Edits to a minibinder against a YCII-related domain-containing protein

Target, from unclassified Armatimonadota (possibly one domain of the protein): MTHGAWYSIFLPFRYNDGTPVEESKFAGVRRPLMERFGGMTEVGEPEGPVQGSWSGFGYTQTERMTIFAVFAEDINSARSFLEEQKLIWKSAQWFDQEVVFVTETPVEVL

Starting binder: HINPPARLRIVQPPSYEGGIARMRVRIFNRETDELLNEVDLEVDPDRTQTFQIPYTIRVDGRDRSEELPLRVSAN

Modelled complex:
Amino acid sequence: MTHGAWYSIFLPFRYNDGTPVEESKFAGVRRPLMERFGGMTEVGEPEGPVQGSWSGFGYTQTERMTIFAVFAEDINSARSFLEEQKLIWKSAQWFDQEVVFVTETPVEVL
Amino acid sequence: HINPPARLRIVQPPSYEGGIARMRVRIFNRETDELLNEVDLEVDPDRTQTFQIPYTIRVDGRDRSEELPLRVSAN
């Protein structure tokens, strides 16, 4: 019996000025995830922002996001690692974002 | 069965606007892929938050009310 969590990491395809993020930076995200978690899934959502933009207060277009999904059994260790990676990914040398969203949902596996 | 009978998918990625981000999540029946719930979440990117996402699932002809936790971290 295995208890753990799935983590989703959301990173944009474009910088804030609209220019595309280099593929080498996505490779730089995949590598630490593969090494730490032993595997990684990149997921596109079929009902994501590309099907239509919602405009509320402020922003009228949502860029497509890459979703990286990983599984971890050691939740505290995974949280610490992903918090460190989040700081790297949001920096100007990487994705130059104010925030990088990471989500966690528990899962049990027999 | 030890897996939750439902699974969660984020269908609208977080978008940030002036201190609050919004995201949309869907809950699906794990076996049938039936949509069980869809919620919009207001996320404060300066906090780590755990949302309890409710859903109702039909098991053996009976409705059961359950929750899936979703922890969101941004800053």
């Amino acid at each position: 019996m295995t208890h753990g969590a799935w983590y989703s990491i959301f990173l944009p395809f474009r910088y804030n000025d609209g220019t595309p993020v280099e593929e080498s930076k996505f490779a730089g995200v995949r590598r630490p995830l593969m090494e730490r978690f032993g595997g990684m899934t990149e997921v596109g959502e079929p009902e994501g922002p590309v099907q239509g933009s919602w405009s509320g207060f402020g922003y009228t277009q949502t860029e497509r996001m890459t979703i990286f999904a990983v599984f971890a059994e050691d939740i505290n260790s995974a949280r610490s690692f992903l918090e460190e990676q989040k700081l790297i990914w949001k920096s100007a040398q990487w994705f130059d974002q104010e925030v990088v969203f990471v989500t966690e949902t528990p899962v049990e596996v027999l | 069965h030890i897996n939750p009978p439902a699974r969660l998918r984020i269908v609208q990625p977080p978008s940030y606007e002036g201190g609050i981000a919004r995201m949309r999540v869907r809950i699906f029946n794990r076996e049938t892929d039936e949509l069980l719930n869809e919620v919009d979440l207001e996320v404060d990117p300066d906090r780590t938050q755990t949302f309890q996402i409710p859903y109702t699932i039909r098991v053996d002809g009976r409705d059961r009310s359950e929750e899936l936790p979703l922890r969101v971290s941004a800053n």

The site centred on the target's strand residues Val102 to Pro106 and the preceding loop, including Val99 and Phe101. Nearby lay Phe10 and the helical residues Arg79, Glu83, Lys86 and Lys90. The binder's fifth strand and tail ran alongside this stretch, making backbone hydrogen bonds, while its first strand rested against target Phe10. All structures and effects described here came from computational prediction, not measurement.

1. P5Q replaced a binder loop proline that had no steady target contact. Predicted binding was improved, and this candidate became the working design. Gln5 made no steady contact either, but the pose shifted and binder Ile2 traded target Val109 for Pro106. A more flexible loop may have helped indirectly.

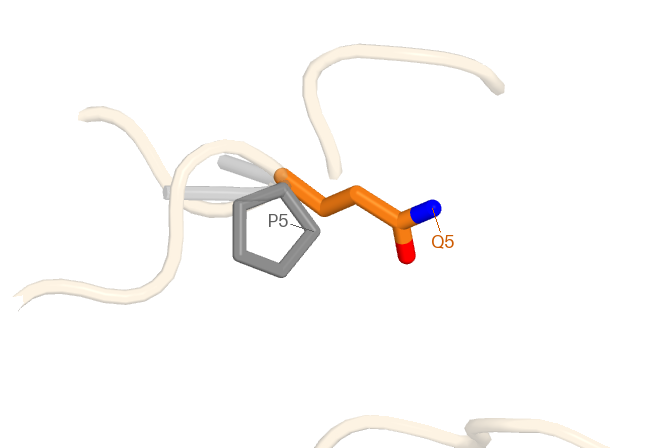
P5Q, with no target residue near enough to draw; close-ups show old side chains in gray, new ones in orange and target residues in blue. Here and below, any dashes link polar atoms that lie close in one sampled model; the text goes by what most predictions agree on, which may be fewer bonds.

2. L68F and S73P altered the fifth strand, where Leu68 grazed target Thr105 and Pro106, and Ser73 hydrogen-bonded to target Glu83, Lys86 and the Val102 backbone. The candidate underperformed in silico and was dropped. Phe68 packed against Thr105, but Pro73 made none of the serine's bonds, and two neighbouring backbone bonds disappeared. Proline lacks an amide hydrogen and plausibly disrupted strand pairing, although the edits were not separated.

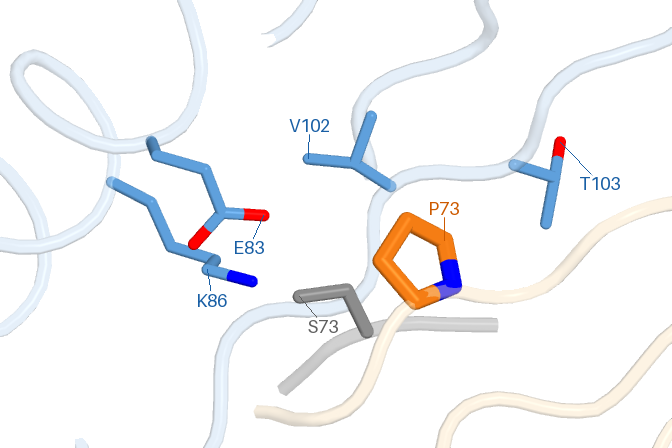
S73P beside target Glu83, Lys86, Val102 and Thr103.

3. A74L and N75H changed the tail. Ala74 had contacted target Val99 and Phe101 and paired with the Val100 backbone, while the Asn75 backbone bonded to target Lys86. The edits were predicted to weaken binding greatly and were discarded. No reliable pose emerged. Crowding was a possible cause, but neither edit could be singled out.

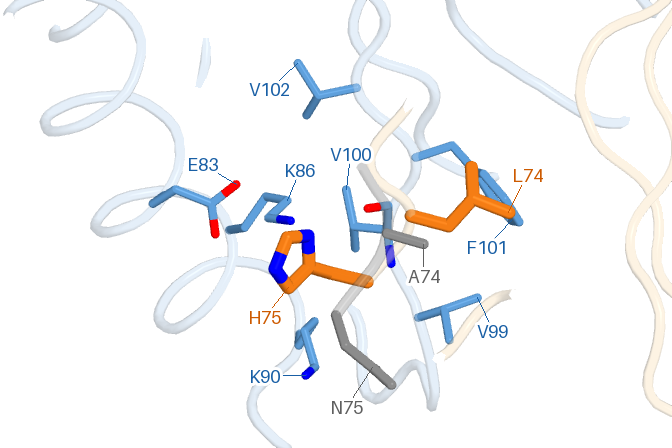
A74L and N75H, laid onto the earlier pose, near target Lys86, Lys90, Val99 and Phe101.

4. A74V put a branched side chain in place of the same alanine, against target Val99 and Phe101. Predicted binding was sharply reduced, so the working design stood. Val74 kept the alanine's contacts, but the pose moved and binder Pro45 left target Val99. The extra bulk may have fitted this arrangement poorly, though the contacts hardly explained so large a loss.

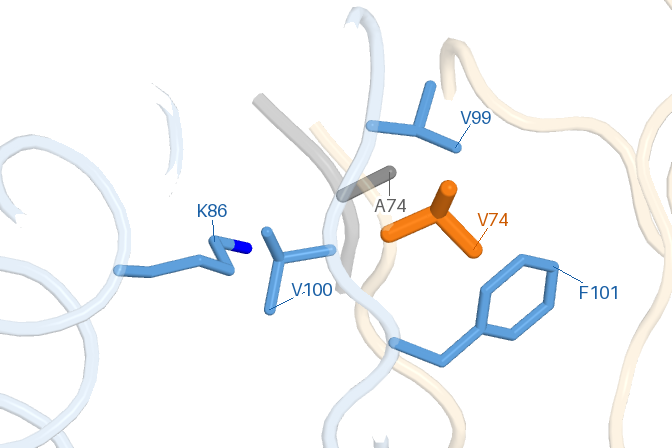
A74V with target Lys86, Val99, Val100 and Phe101.

5. E17S removed a first-strand negative charge that had no lasting contact with the target. Predicted binding was essentially unchanged, and the edit was not kept. Ser17 also stayed clear, suggesting that this position contributed little.

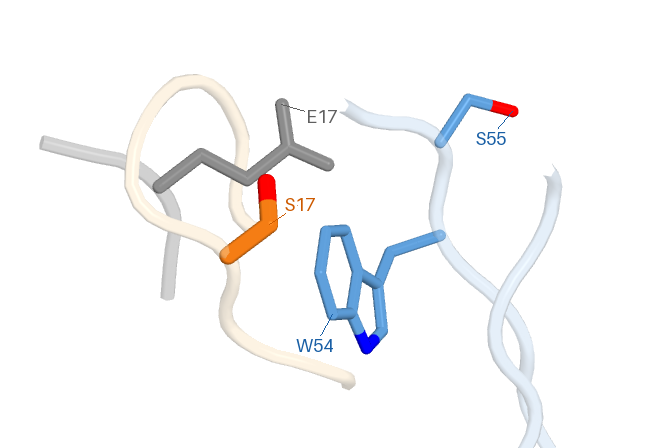
E17S and target Trp54 and Ser55.

6. N75S shortened the terminal residue, whose backbone bonded to target Lys86. The candidate performed about equally in silico and was not adopted. Ser75 bonded to Lys86 and the target's Val100 backbone, while binder Ala74 lost its Val100 bond and Val99 contact. These gains and losses may have cancelled.

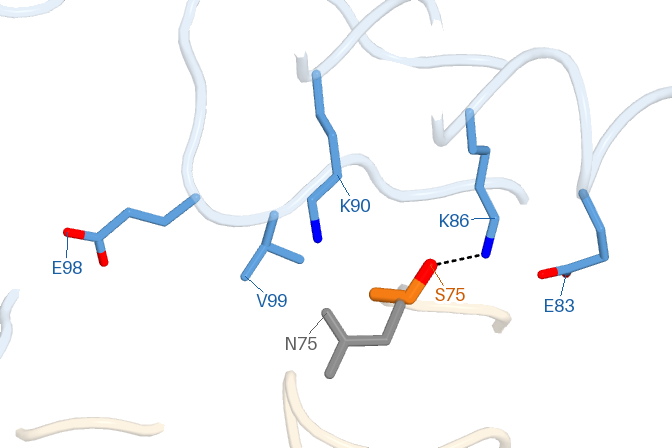
N75S near target Glu83, Lys86, Lys90, Glu98 and Val99.

7. V43M and L70F enlarged two hydrophobic strand residues. Val43 had rested on target Phe101, and Leu70 had only brushed target Thr103 to Thr105. The pair was predicted to diminish binding and was set aside. Met43 still met Phe101 and Phe70 packed against Thr103, but the binder shifted and its Ala74 lost target Val99. Either larger side chain could have displaced the tail.

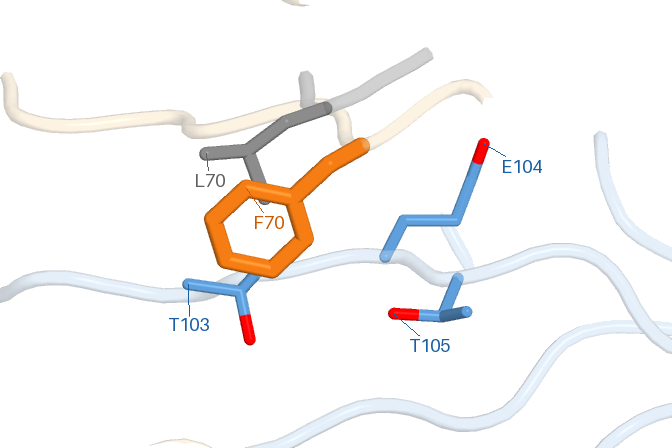
L70F alongside target Thr103, Glu104 and Thr105.

8. P14K and P69T replaced two interface prolines. Pro14 lay against target Phe10 and Phe101, while Pro69 touched target Pro106 and bonded through its backbone to Thr105. This candidate underperformed badly in silico and was abandoned. Its placement was too uncertain to assign contacts. A charge beside the aromatic patch, a loosened fifth strand, or both might have been responsible.

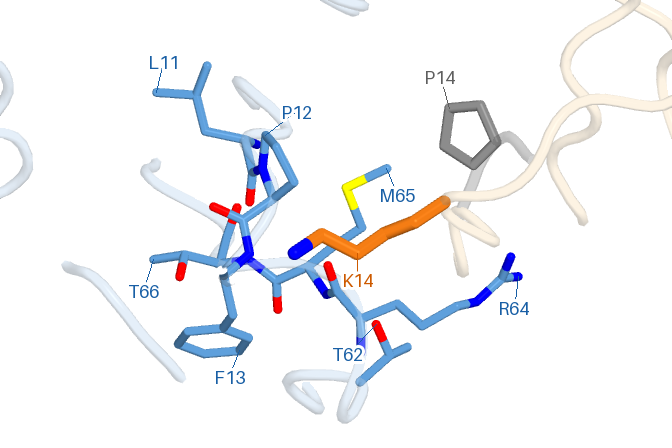
P14K, laid onto the earlier pose, near target Pro12, Phe13, Arg64 and Met65.

9. P14A substituted a small nonpolar residue for the proline against target Phe10 and Phe101. Predicted binding held roughly level, and the working design kept Pro14. Ala14 touched only Phe101, but a shift brought binder Met23 onto target Phe101 and Thr103, perhaps compensating. Proline itself therefore appeared dispensable here.

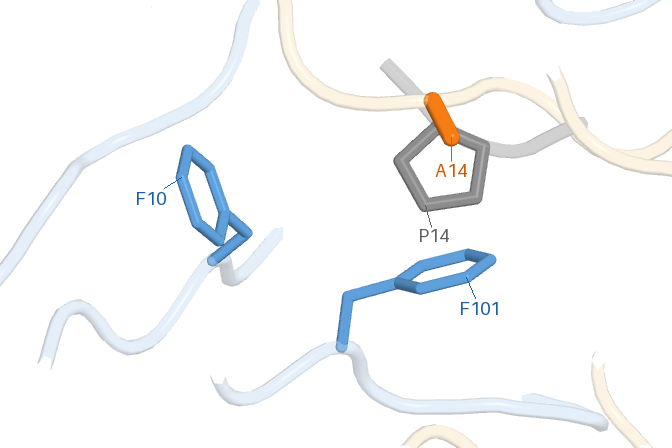
P14A with target Phe10 and Phe101.

10. R71K exchanged one positive fifth-strand residue for another. Arg71 had packed against target Arg79, despite their like charges, and against Glu104, with which it also paired backbones. The edit was predicted to weaken binding markedly and was rejected. Lys71 retained the Glu104 contacts and stayed near Arg79 but no longer packed against it; binder Pro45 also lost target Val99. Arginine's flat guanidinium group can stack on another arginine, so lysine may have kept the repulsion without that benefit.

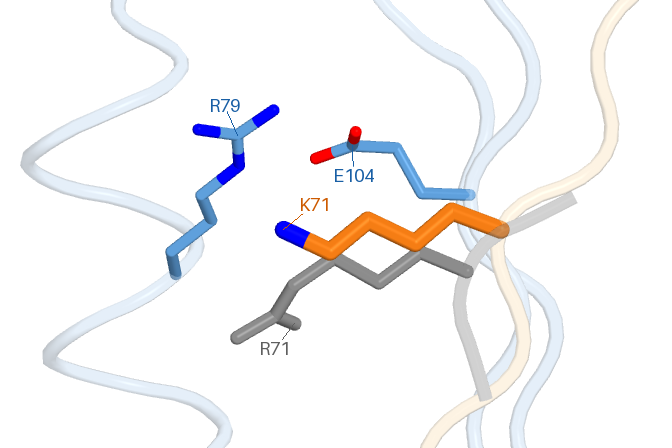
R71K beside target Arg79 and Glu104.

11. A21E introduced a charge in the second strand, where Ala21 touched target Phe101. No appreciable change in binding was predicted, and the edit was not carried forward. Glu21 still contacted Phe101, and binder Tyr16 reached target Met65 as the pose adjusted. The glutamate's methylene groups may have supplied the packing while its charge remained exposed.

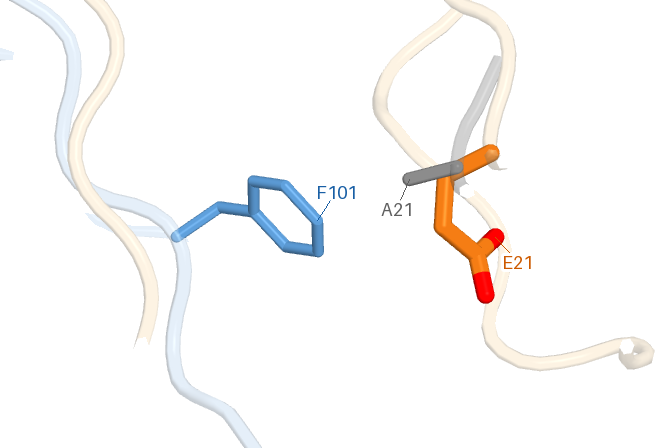
A21E next to target Phe101.

12. R30G and L70A trimmed loop residue Arg30, which had no steady target contact, and Leu70, which lightly touched target Thr103 to Thr105. Predicted binding was greatly reduced, and both were discarded. No dependable pose was obtained. Losing leucine's bulk may have undermined the pairing strand, or glycine may have loosened the fold.

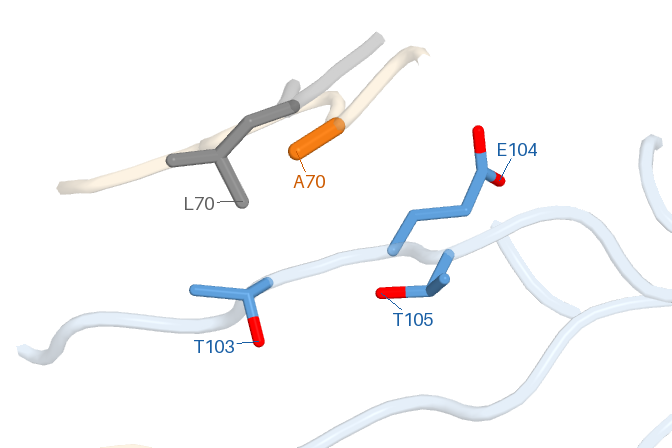
L70A with target Thr103, Glu104 and Thr105.

13. V72W placed a large aromatic residue in the fifth strand, where valine packed against target Phe101 and Thr103. It was predicted to diminish binding severely and was not retained. The binder had no well-defined placement, probably because tryptophan could not fit while the two backbones stayed paired.

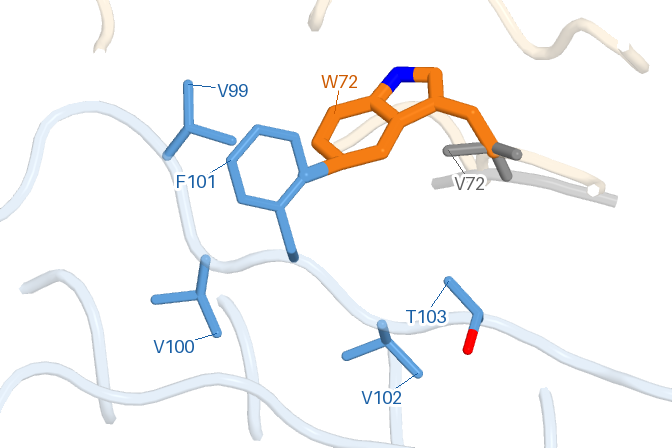
V72W and target Val99 to Thr103.

14. R30G was combined with S73K. Arg30 lay off the interface, whereas Ser73 bonded to target Glu83, Lys86 and the Val102 backbone. The candidate underperformed the working design in silico and was dropped. Gly30 made no steady contact. Lys73 kept the backbone bond and formed a salt bridge with Glu83, but sat near positively charged Lys86; the pose shifted and binder Pro45 lost target Val99. Neutral serine may better suit these mixed charges, although R30G could also have contributed.

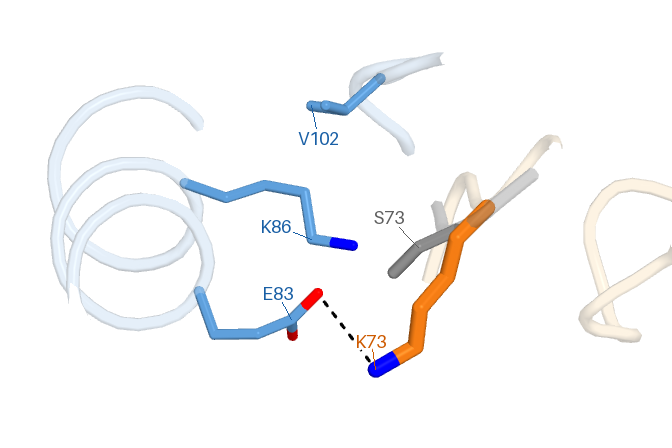
S73K near target Glu83, Lys86 and Val102.

15. P13I was paired with A74V. First-strand Pro13 had packed against target Phe10, and Ala74 against target Val99 and Phe101, with a backbone bond to Val100. Together the edits were predicted to boost binding greatly, and the candidate became the working design. Val74 preserved the alanine's contacts, while Ile13 had no steady contact. In the shifted pose, binder Gln12 replaced Ile10 against target Phe10 and Thr103 and hydrogen-bonded to Thr103; binder Ile2 left target Pro106. Since A74V alone had fared poorly, P13I made the difference, perhaps by letting the first strand resettle. Whether it needed Val74 was untested.

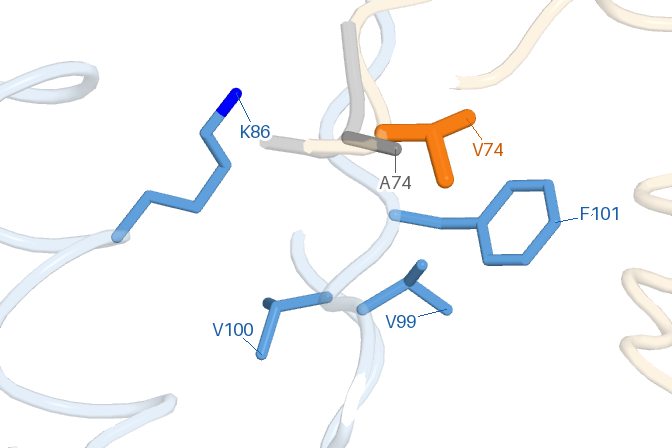
A74V in this candidate, with target Lys86, Val99, Val100 and Phe101.

16. I10L changed a first-strand residue that now only grazed target Phe57. Predicted binding was about the same, so Ile10 stayed. Leu10 made no steady contact, consistent with this position having moved to the margin of the interface.

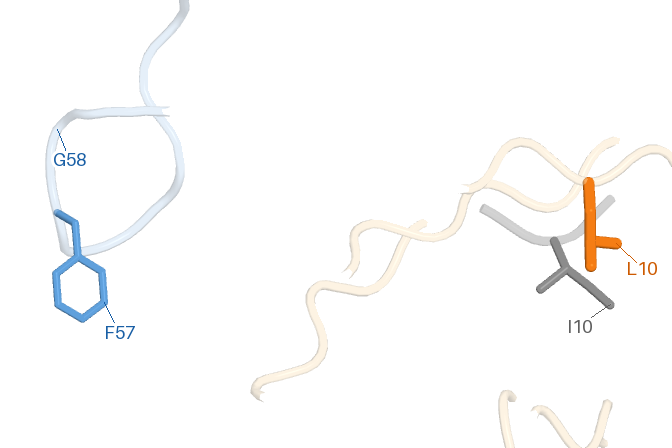
I10L near target Phe57 and Gly58.

The best design overall was candidate 15, carrying P5Q, P13I and A74V. It far outperformed the starting binder in silico, and its interface was predicted with confidence.

Final binder: HINPQARLRIVQIPSYEGGIARMRVRIFNRETDELLNEVDLEVDPDRTQTFQIPYTIRVDGRDRSEELPLRVSVN

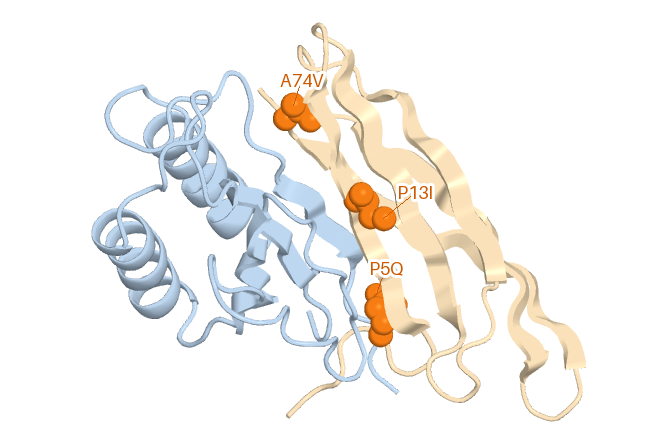
The final complex, with the target in pale blue, the binder in pale orange and side chains differing from the start as orange spheres.

The predictions favoured a binder whose residues 69 to 75 ran along the target's exposed strand, with backbone bonds to Thr105, Glu104, Val102 and Val100. Within that binder segment, they favoured arginine over lysine at 71 against target Arg79, compact valine at 72 against Thr103, and small, neutral serine at 73 facing Glu83 and Lys86. Leucine was retained at 70, and asparagine or serine served at 75. The target's Phe10, Val99 and Phe101 were best met in the models by nonpolar packing from binder Pro14, Tyr16, Met23 and Val74, supplemented by Gln12, which also bonded to Thr103. Valine at 74 was favoured only alongside P13I.

The predictions argued against tryptophan at binder position 72 and lysine at 71. Less certainly, because the edits came in pairs, they disfavoured proline or lysine at 73, phenylalanine or alanine at 70, leucine at 74, lysine at 14 and threonine at 69. Both predicted gains involved replacing a proline with a residue that initially made no steady target contact, suggesting that how the binder settled mattered alongside which side chains touched the target.